The target is a PhzF family phenazine biosynthesis protein from a Verrucomicrobiota bacterium, possibly just one domain of it. The site spans a short helical stretch, the loop leading into it and a neighbouring strand, with hydrophobic side chains flanked by charged ones.

Target sequence: MGKRTYEFVQLDVFTRTPLTGNPLAVFTDARGLSDGEMQALAREMNLSETTFILPRERATEARAGKQVRIFTVAEELPFAGHPTLGTALYLYNLRSDRGLKTTDEIVLDLKAGRIPVRFAADSEKSGP

Starting antibody Fv: VH: EVQLVESGGGLVQPGKSLKLSCEASGFTFSDYWMHWVRQAPGRGLESVAYILVDGKTTKYADAVKGRFTVSRDNAKNLLFLQMNILKSEDTAMYYCARGGLGLDYWGQGTMVTVSS VL: DIQMTQSPSSLPASLGDRVTINCQASQDIGRELNWYQQKPGKAPKLLIYYASLLADGVPSRFSGSGSGRDSSFTISSLESEDIGSYYCQQDYLGTFTFGPGTKLEIK

A model of the two together, with the target as the first chain:
Amino acid sequence: MGKRTYEFVQLDVFTRTPLTGNPLAVFTDARGLSDGEMQALAREMNLSETTFILPRERATEARAGKQVRIFTVAEELPFAGHPTLGTALYLYNLRSDRGLKTTDEIVLDLKAGRIPVRFAADSEKSGP
Amino acid sequence: EVQLVESGGGLVQPGKSLKLSCEASGFTFSDYWMHWVRQAPGRGLESVAYILVDGKTTKYADAVKGRFTVSRDNAKNLLFLQMNILKSEDTAMYYCARGGLGLDYWGQGTMVTVSS
Amino acid sequence: DIQMTQSPSSLPASLGDRVTINCQASQDIGRELNWYQQKPGKAPKLLIYYASLLADGVPSRFSGSGSGRDSSFTISSLESEDIGSYYCQQDYLGTFTFGPGTKLEIK
């Protein structure tokens, strides 16, 4: 059986409160992972939360937003504020780095529902 | 313009039932999970229940568990709260609120009074 | 369950004052905390989410800070329209609990 490789980034969610780095791991393309594999990876990361981005067809993402799953070391959460804001920030910065900035909003499609996250039009804003 | 309008409140006797409705407009209702929050006269806010977009995943405050049922009709943009076996402690203004990063939109509430 | 407390329970203040309201959770909730304003006879309104982020349309004189168990809410310069009650609320791990509220009155 061949090895599978999944890329992730680890983020310190930017806030105006300097004392509370709460790192977040974001698997940037988690297509092909099972629920059990996502839970096992979250346990291996051993952070408060780990998120998994599941890319979909462009038309689907335009309508529904970016599909994201959220796991603690113990269980999946349908929603949580910290991983939602951190993952949205990653996606916002990724679009800016690639010159694809058409809006100040990132929409996440979570198990709980959709979350629009708005950002300042420039790099002055910390967090959403 | 996002609007949430509650209805169905009134005066009921202890032990009876009442069903509240919340009609949503100005946003895609089926995309958002929803909350019921209540406030007894002169008192603070209390979480009652929420329901996720699937219409199946719910959570209740301990005080109402087993007596209240939250449900939704995504096609009609309606949120419901079925309240059974009402007690005087359930007397409150009942608000519906939209879920998200905080409860960002609230209705004006519907008053429920449980009194003999 | 996560219990929330607020201090003070009642706060008389003068126009232009800097006002601070404190909120404490019974356990570490990170920054999963929101602040609401309820003017007399009105529905609550979200002011602050994720401990420190302003909701849309909220004036910059409102701010929040804190993490873990302790959070605070500040009005930098009190205006007459700020009369009402203020509630903190945690949403940690799918649970929702409000603090008991702080009644802000203009002297």

Every structure and change in binding described here is computed, not measured. Binder residues carry H: for the heavy chain or L: for the light chain, and target residues have no prefix. Numbering runs sequentially along each chain and follows no antibody scheme.

## Step 1: H:Tyr32 and H:Leu101

Phenylalanine goes in place of H:Tyr32, which rests against Pro116, and asparagine in place of H:Leu101, a CDR-H3 residue nestled among Phe79, Leu85 and Ile115. Predicted affinity following these substitutions turns out much lower, so the starting design remains the incumbent.

No reliable bound arrangement emerges. A polar amide probably suits those hydrophobic neighbours poorly, although the two changes cannot be separated.

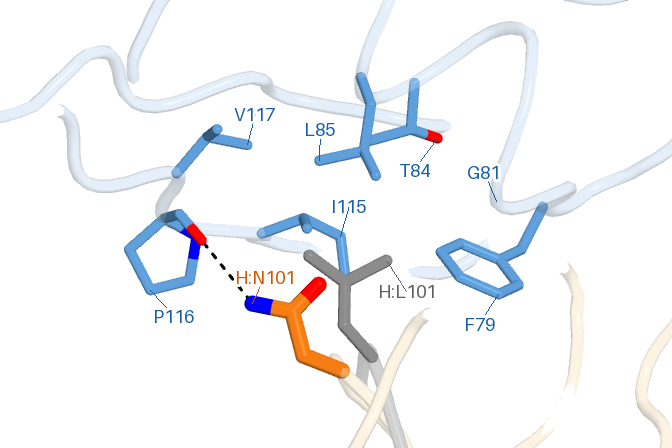
Asparagine (new side chain, orange) in place of H:Leu101 (old side chain, gray), with target residues including Phe79, Leu85 and Ile115 in blue. The close-ups each come from a single predicted structure, whose polar contacts are dashed; the discussion ignores those that don't recur across predictions.

## Step 2: H:Asp31, H:Leu52, H:Leu101 and L:Asp56

Serine replaces H:Asp31 and glutamate replaces L:Asp56, the salt-bridge partners of Arg114 and Arg118 respectively. Tyrosine goes in place of H:Leu52, which lies against Pro78 and Ala112, and phenylalanine in place of H:Leu101 in its hydrophobic patch. The variant's modelled grip loosens sharply, and the incumbent stays.

The binder cannot be placed with confidence. Two larger rings may crowd the interface, but any of the four changes could contribute.

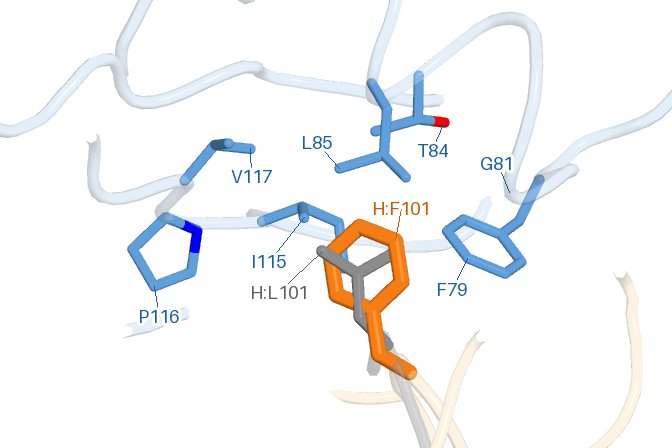
Phenylalanine in place of H:Leu101, beside Phe79, Leu85 and Ile115.

## Step 3: L:Asp91

Asparagine goes in place of L:Asp91, a CDR-L3 residue with no consistent target contact. In its presence, predicted binding appears enhanced, and this variant becomes the incumbent.

L:Asn91 only brushes Phe79, while H:Leu101 gains contact with Thr84. Since the side chain keeps roughly its shape, the benefit plausibly comes from removing a negative charge beside a hydrophobic patch, where shedding water is costly for a carboxylate.

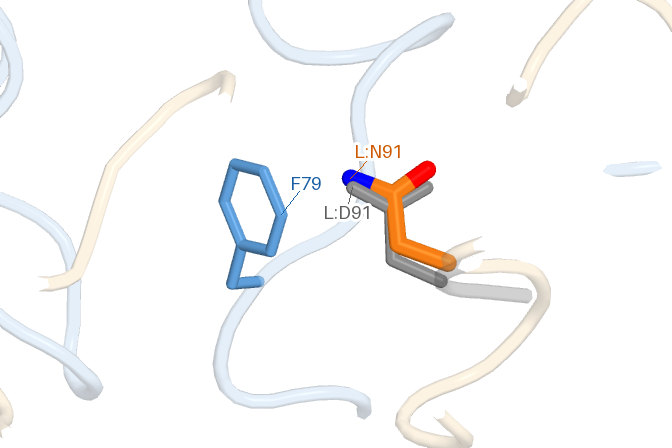
Asparagine in place of L:Asp91, near Phe79.

## Step 4: H:Leu52, H:Gly100, L:Tyr50 and L:Leu93

Isoleucine replaces H:Leu52, against Pro78 and Ala112, and arginine replaces H:Gly100, which grazes Phe79 and Ile115. Lysine goes in place of L:Tyr50, which contacts Phe14 and Leu85 and hydrogen-bonds to His82, and valine in place of L:Leu93, in light contact with Glu49 and Leu77. Computed affinity turns out far lower, and none is kept.

There is no dependable complex to inspect. Two long, positively charged side chains near largely nonpolar surface are reasonable suspects.

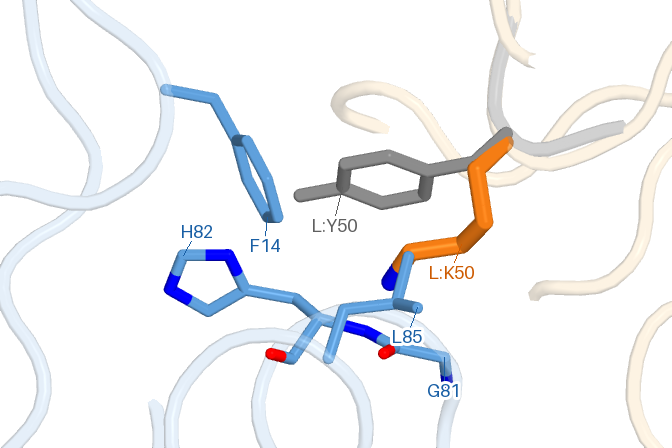
Lysine in place of L:Tyr50, overlaid on the earlier design's pose near Phe14, His82 and Leu85.

## Step 5: H:Asp31 and L:Asp56

Glutamine goes in place of both H:Asp31 and L:Asp56, which pair with Arg114 and Arg118. The predicted grip neither tightens nor loosens appreciably, so the incumbent keeps its aspartates.

Each glutamine hydrogen-bonds to the corresponding arginine, and the backbone hydrogen bond to Arg114 survives. Neutral polar partners apparently serve about as well as charged ones here.

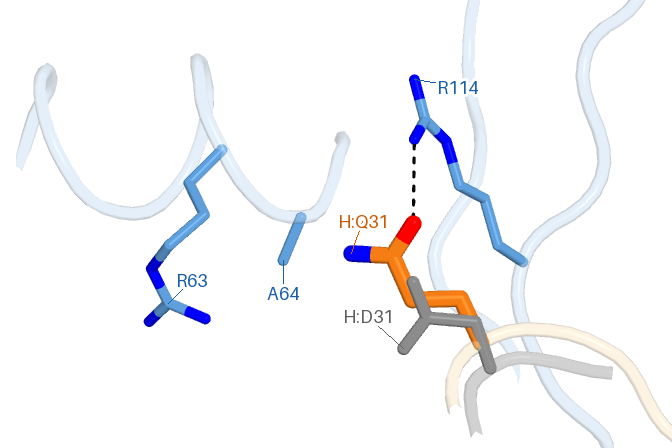
Glutamine in place of H:Asp31, with Arg63, Ala64 and Arg114.

## Step 6: H:Gly100, H:Leu101, L:Asn91 and L:Leu93

Aspartate goes in place of H:Leu101, which contacts Phe79, Thr84, Leu85 and Ile115. Three residues with only glancing contacts change too: asparagine replaces H:Gly100 by Phe79 and Ile115, glutamine replaces L:Asn91 by Phe79, and tryptophan replaces L:Leu93 by Glu49 and Leu77. With these present, modelled binding appears greatly diminished, and the incumbent stands.

The variant finds no convincing pose. Putting a carboxylate into the hydrophobic patch seems the likeliest cost, though this step does not isolate it.

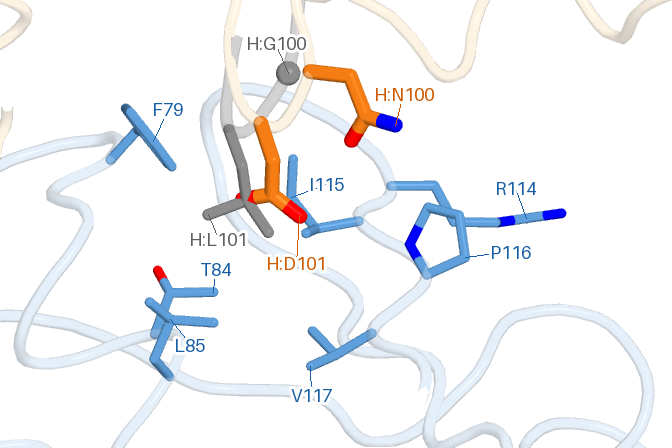
Aspartate in place of H:Leu101 and asparagine in place of H:Gly100, overlaid on the earlier pose near Phe79, Leu85 and Ile115.

## Step 7: H:Leu101

The sole substitution is valine in place of H:Leu101, amid Phe79, Thr84, Leu85 and Ile115. Predicted affinity turns out much lower, so leucine stays.

Valine only skims Leu85 and Ile115 and loses Phe79 and Thr84. A new contact between L:Tyr49 and Leu85 does not compensate. Hydrophobicity alone seems insufficient: valine is one carbon shorter and branches next to the backbone, so it probably cannot reach far enough.

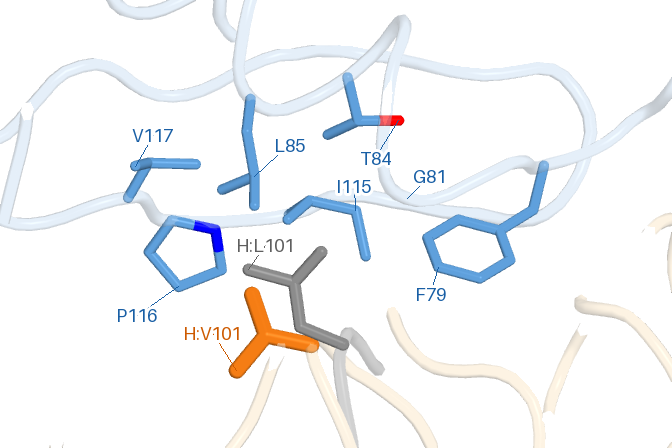
Valine in place of H:Leu101, with Phe79, Thr84, Leu85 and Ile115.

## Step 8: H:Val53 and H:Leu101

Glycine goes in place of H:Val53, which lies against Ala112 and Gly113 and shares a backbone hydrogen bond with Ala112. Phenylalanine replaces H:Leu101 in the hydrophobic patch. The computed grip loosens greatly, and both are dropped.

The ring keeps leucine's partners and adds Gly81 and Val117. However, H:Gly53 loses the hydrogen bond and hardly meets Ala112, and the salt bridge from L:Asp56 to Arg118 disappears. Glycine may slacken CDR-H2, or the ring may shift the binder. Either way, extra contacts at one position need not improve the whole interface.

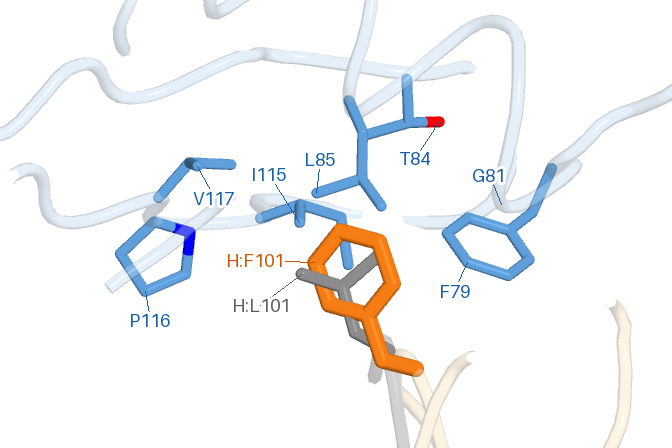
Phenylalanine in place of H:Leu101, with Phe79, Gly81, Leu85, Ile115 and Val117.

## Step 9: H:Leu52

Serine goes in place of H:Leu52, the CDR-H2 residue covering Pro78 and Ala112. In its presence, predicted binding appears severely diminished, and the incumbent is unchanged.

This single change leaves no trustworthy pose. A small hydroxyl side chain presumably cannot cover that nonpolar surface as leucine does.

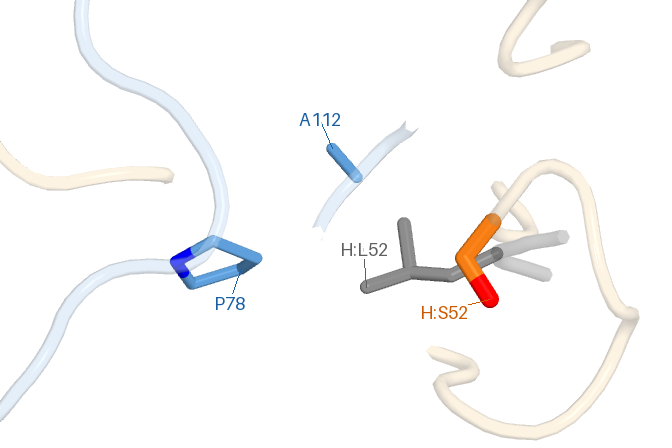
Serine in place of H:Leu52, beside Pro78 and Ala112.

## Step 10: H:Gly100 and H:Leu101

Glutamate replaces H:Gly100, which just reaches Phe79 and Ile115, and tyrosine replaces H:Leu101, which sits against those two, Thr84 and Leu85. Expected affinity turns out far lower, and neither is retained.

The bound geometry is uncertain. Both substitutions add bulk and polar groups, which this mostly hydrophobic surface may be unable to accommodate.

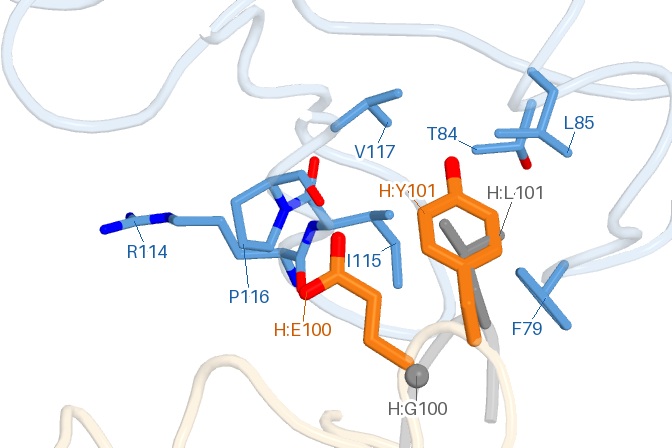
Tyrosine in place of H:Leu101 and glutamate in place of H:Gly100, overlaid on the earlier pose near Phe79, Leu85 and Ile115.

## Step 11: Leucine at L:Tyr50

Leucine goes in place of L:Tyr50, whose side chain contacts Phe14, His82 and Leu85 and hydrogen-bonds to His82. The modelled grip stays about the same, and the incumbent keeps tyrosine.

Leucine gives up His82 but meets Phe14, Gly81 and Leu85. Meanwhile L:Arg31 settles against Phe14, and H:Leu101 trades Leu85 for Gly81. This repacking may offset the missing hydrogen bond.

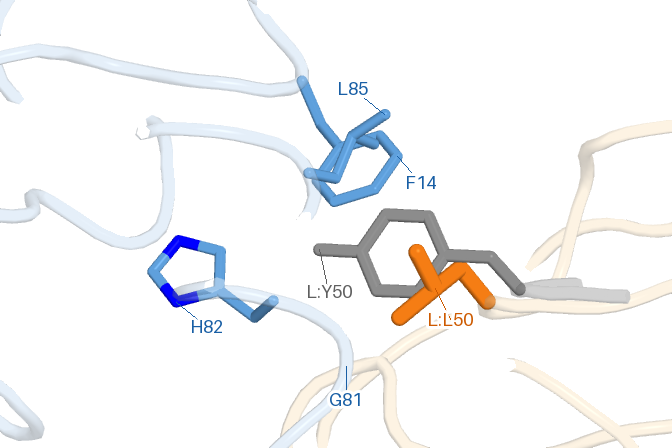
Leucine in place of L:Tyr50, with Phe14, Gly81, His82 and Leu85.

## Step 12: Aspartate at L:Tyr50

Aspartate now replaces the same tyrosine, next to Phe14, His82 and Leu85. In its presence, computed binding appears essentially unaffected, and the incumbent holds.

Aspartate hydrogen-bonds to His82 and touches Leu85, which L:Tyr49 now contacts as well. With both leucine and aspartate tolerated, this position seems able to work through either nonpolar contact or hydrogen bonding.

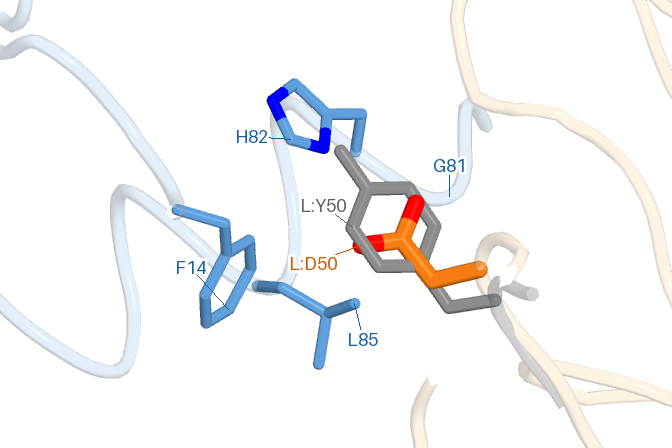
Aspartate in place of L:Tyr50, with Phe14, Gly81, His82 and Leu85.

## Step 13: L:Arg31 and L:Leu93

Lysine goes in place of L:Arg31, which grazes Phe14, and tryptophan in place of L:Leu93, which only brushes Glu49 and Leu77. Predicted affinity turns out higher, and both substitutions join the incumbent.

Lysine remains marginal at Phe14, whereas tryptophan lies against Glu75 and Leu77. The broad indole plausibly covers surface that leucine scarcely reaches, although a contribution from lysine cannot be excluded. The same tryptophan appears in step 6, so a poor combination need not condemn each member.

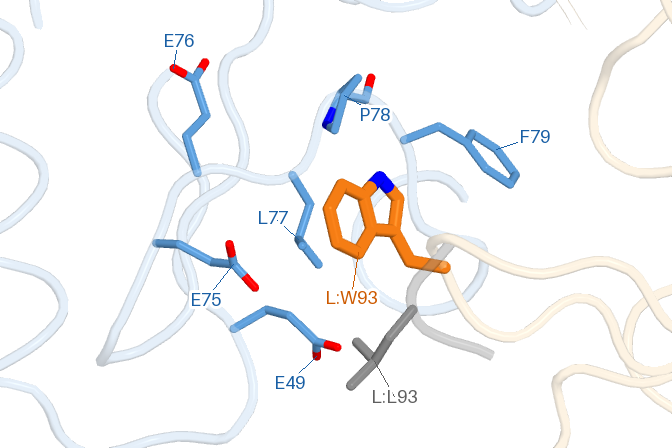
Tryptophan in place of L:Leu93, near Glu49, Glu75 and Leu77.

## Step 14: H:Gly100

Leucine goes in place of H:Gly100, in faint contact with Phe79 and Ile115. The predicted grip loosens drastically, and the variant is set aside.

No well-defined complex remains to explain this. Leucine may be too large for the space, or may distort the loop that positions H:Leu101.

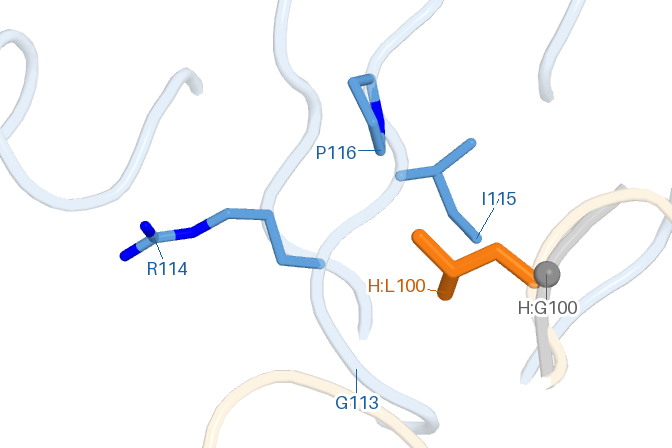
Leucine in place of H:Gly100, overlaid on the earlier pose near Arg114, Ile115 and Pro116.

## Step 15: H:Tyr32, H:Gly99, H:Gly100 and L:Tyr92

Phenylalanine replaces H:Tyr32, now only skimming Arg114 and Pro116, and threonine replaces H:Gly100, by Phe79 and Ile115. Alanine goes in place of H:Gly99 and histidine in place of L:Tyr92, neither of which has a lasting target contact. With all four present, modelled binding appears enhanced, making this the incumbent.

H:Thr100 rests against Pro116, while the other three gain no contacts. L:Trp93 picks up Glu49, though H:Trp33 loses Ile115 and L:Glu32 comes close to the like-charged Glu49. Compact threonine may fit where leucine does not, and replacing two glycines may stiffen CDR-H3, but no single substitution can take the credit.

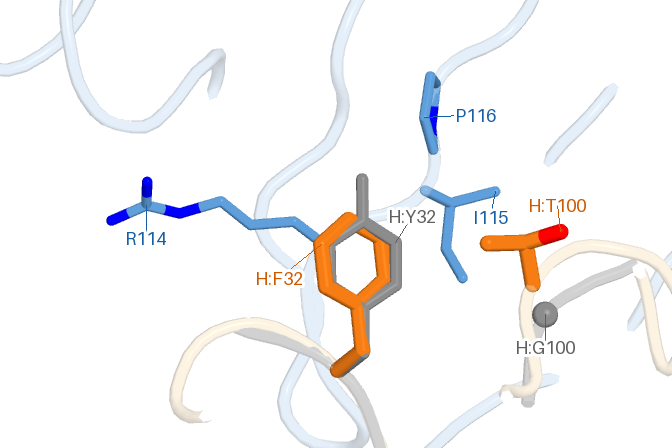
Threonine in place of H:Gly100 and phenylalanine in place of H:Tyr32, with Arg114, Ile115 and Pro116.

## Step 16: H:Thr100, H:Leu101, H:Gly102 and L:Asn91

Glycine returns in place of H:Thr100, against Pro116, and alanine replaces H:Gly102, which has no regular target partner. Phenylalanine replaces both H:Leu101, in the hydrophobic patch, and L:Asn91, at the edge of Phe79. Computed affinity turns out much lower, and the incumbent stays.

No credible pose results. Two new rings near Phe79 could overcrowd the site, and the loop changes may add to the cost.

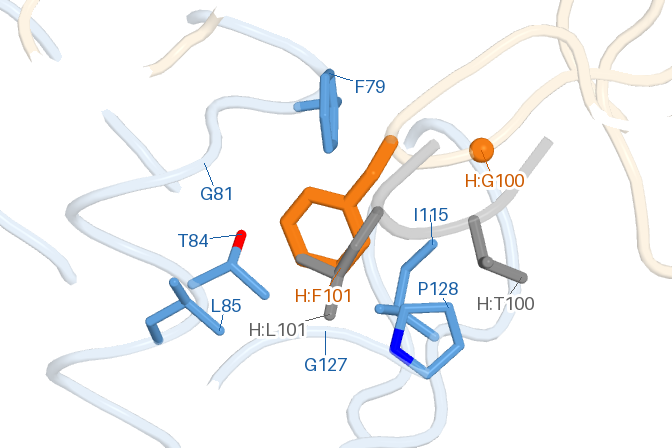
Phenylalanine in place of H:Leu101 and glycine in place of H:Thr100, with Phe79, Leu85 and Ile115.

## The resulting design and what the target wants

The best design is that of step 15, with far better predicted binding than the start. It carries H:Phe32, H:Ala99, H:Thr100, L:Lys31, L:Asn91, L:His92 and L:Trp93.

Final sequence: VH: EVQLVESGGGLVQPGKSLKLSCEASGFTFSDFWMHWVRQAPGRGLESVAYILVDGKTTKYADAVKGRFTVSRDNAKNLLFLQMNILKSEDTAMYYCARATLGLDYWGQGTMVTVSS VL: DIQMTQSPSSLPASLGDRVTINCQASQDIGKELNWYQQKPGKAPKLLIYYASLLADGVPSRFSGSGSGRDSSFTISSLESEDIGSYYCQQNHWGTFTFGPGTKLEIK

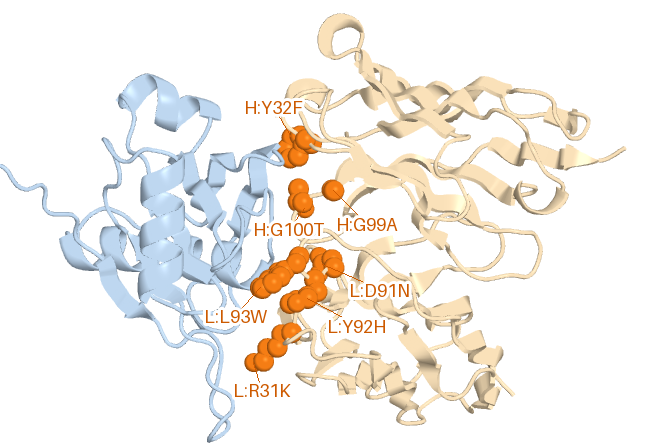
The whole final complex, with the target pale blue, the binder pale orange and side chains that differ from the start as orange spheres.

The predictions favor two well-fitted leucines: H:Leu101 against Phe79, Thr84, Leu85 and Ile115, and H:Leu52 against Pro78 and Ala112. Around them in the confidently modelled interface, H:Trp33 contacts Phe79 and Ala112, while H:Val53 and H:Asp31 make backbone hydrogen bonds to Ala112 and Arg114. L:Glu32 hydrogen-bonds to the backbone of Gly81 and His82.

They also favor neutral L:Asn91 over aspartate. Compact H:Thr100 on Pro116 is supported only in combination, as is broad L:Trp93, which finally covers Thr72 and Leu77 and hydrogen-bonds to Glu49. There is latitude at L:Tyr50, and the partners of Arg114 and Arg118 can be acidic or neutral and polar.

The clearest things to avoid are valine at H:Leu101, serine at H:Leu52 and a side chain as bulky as leucine where H:Thr100 sits. Every combination with a polar or aromatic replacement for H:Leu101 also fares far worse, so the predictions favor keeping both leucines and varying their surroundings.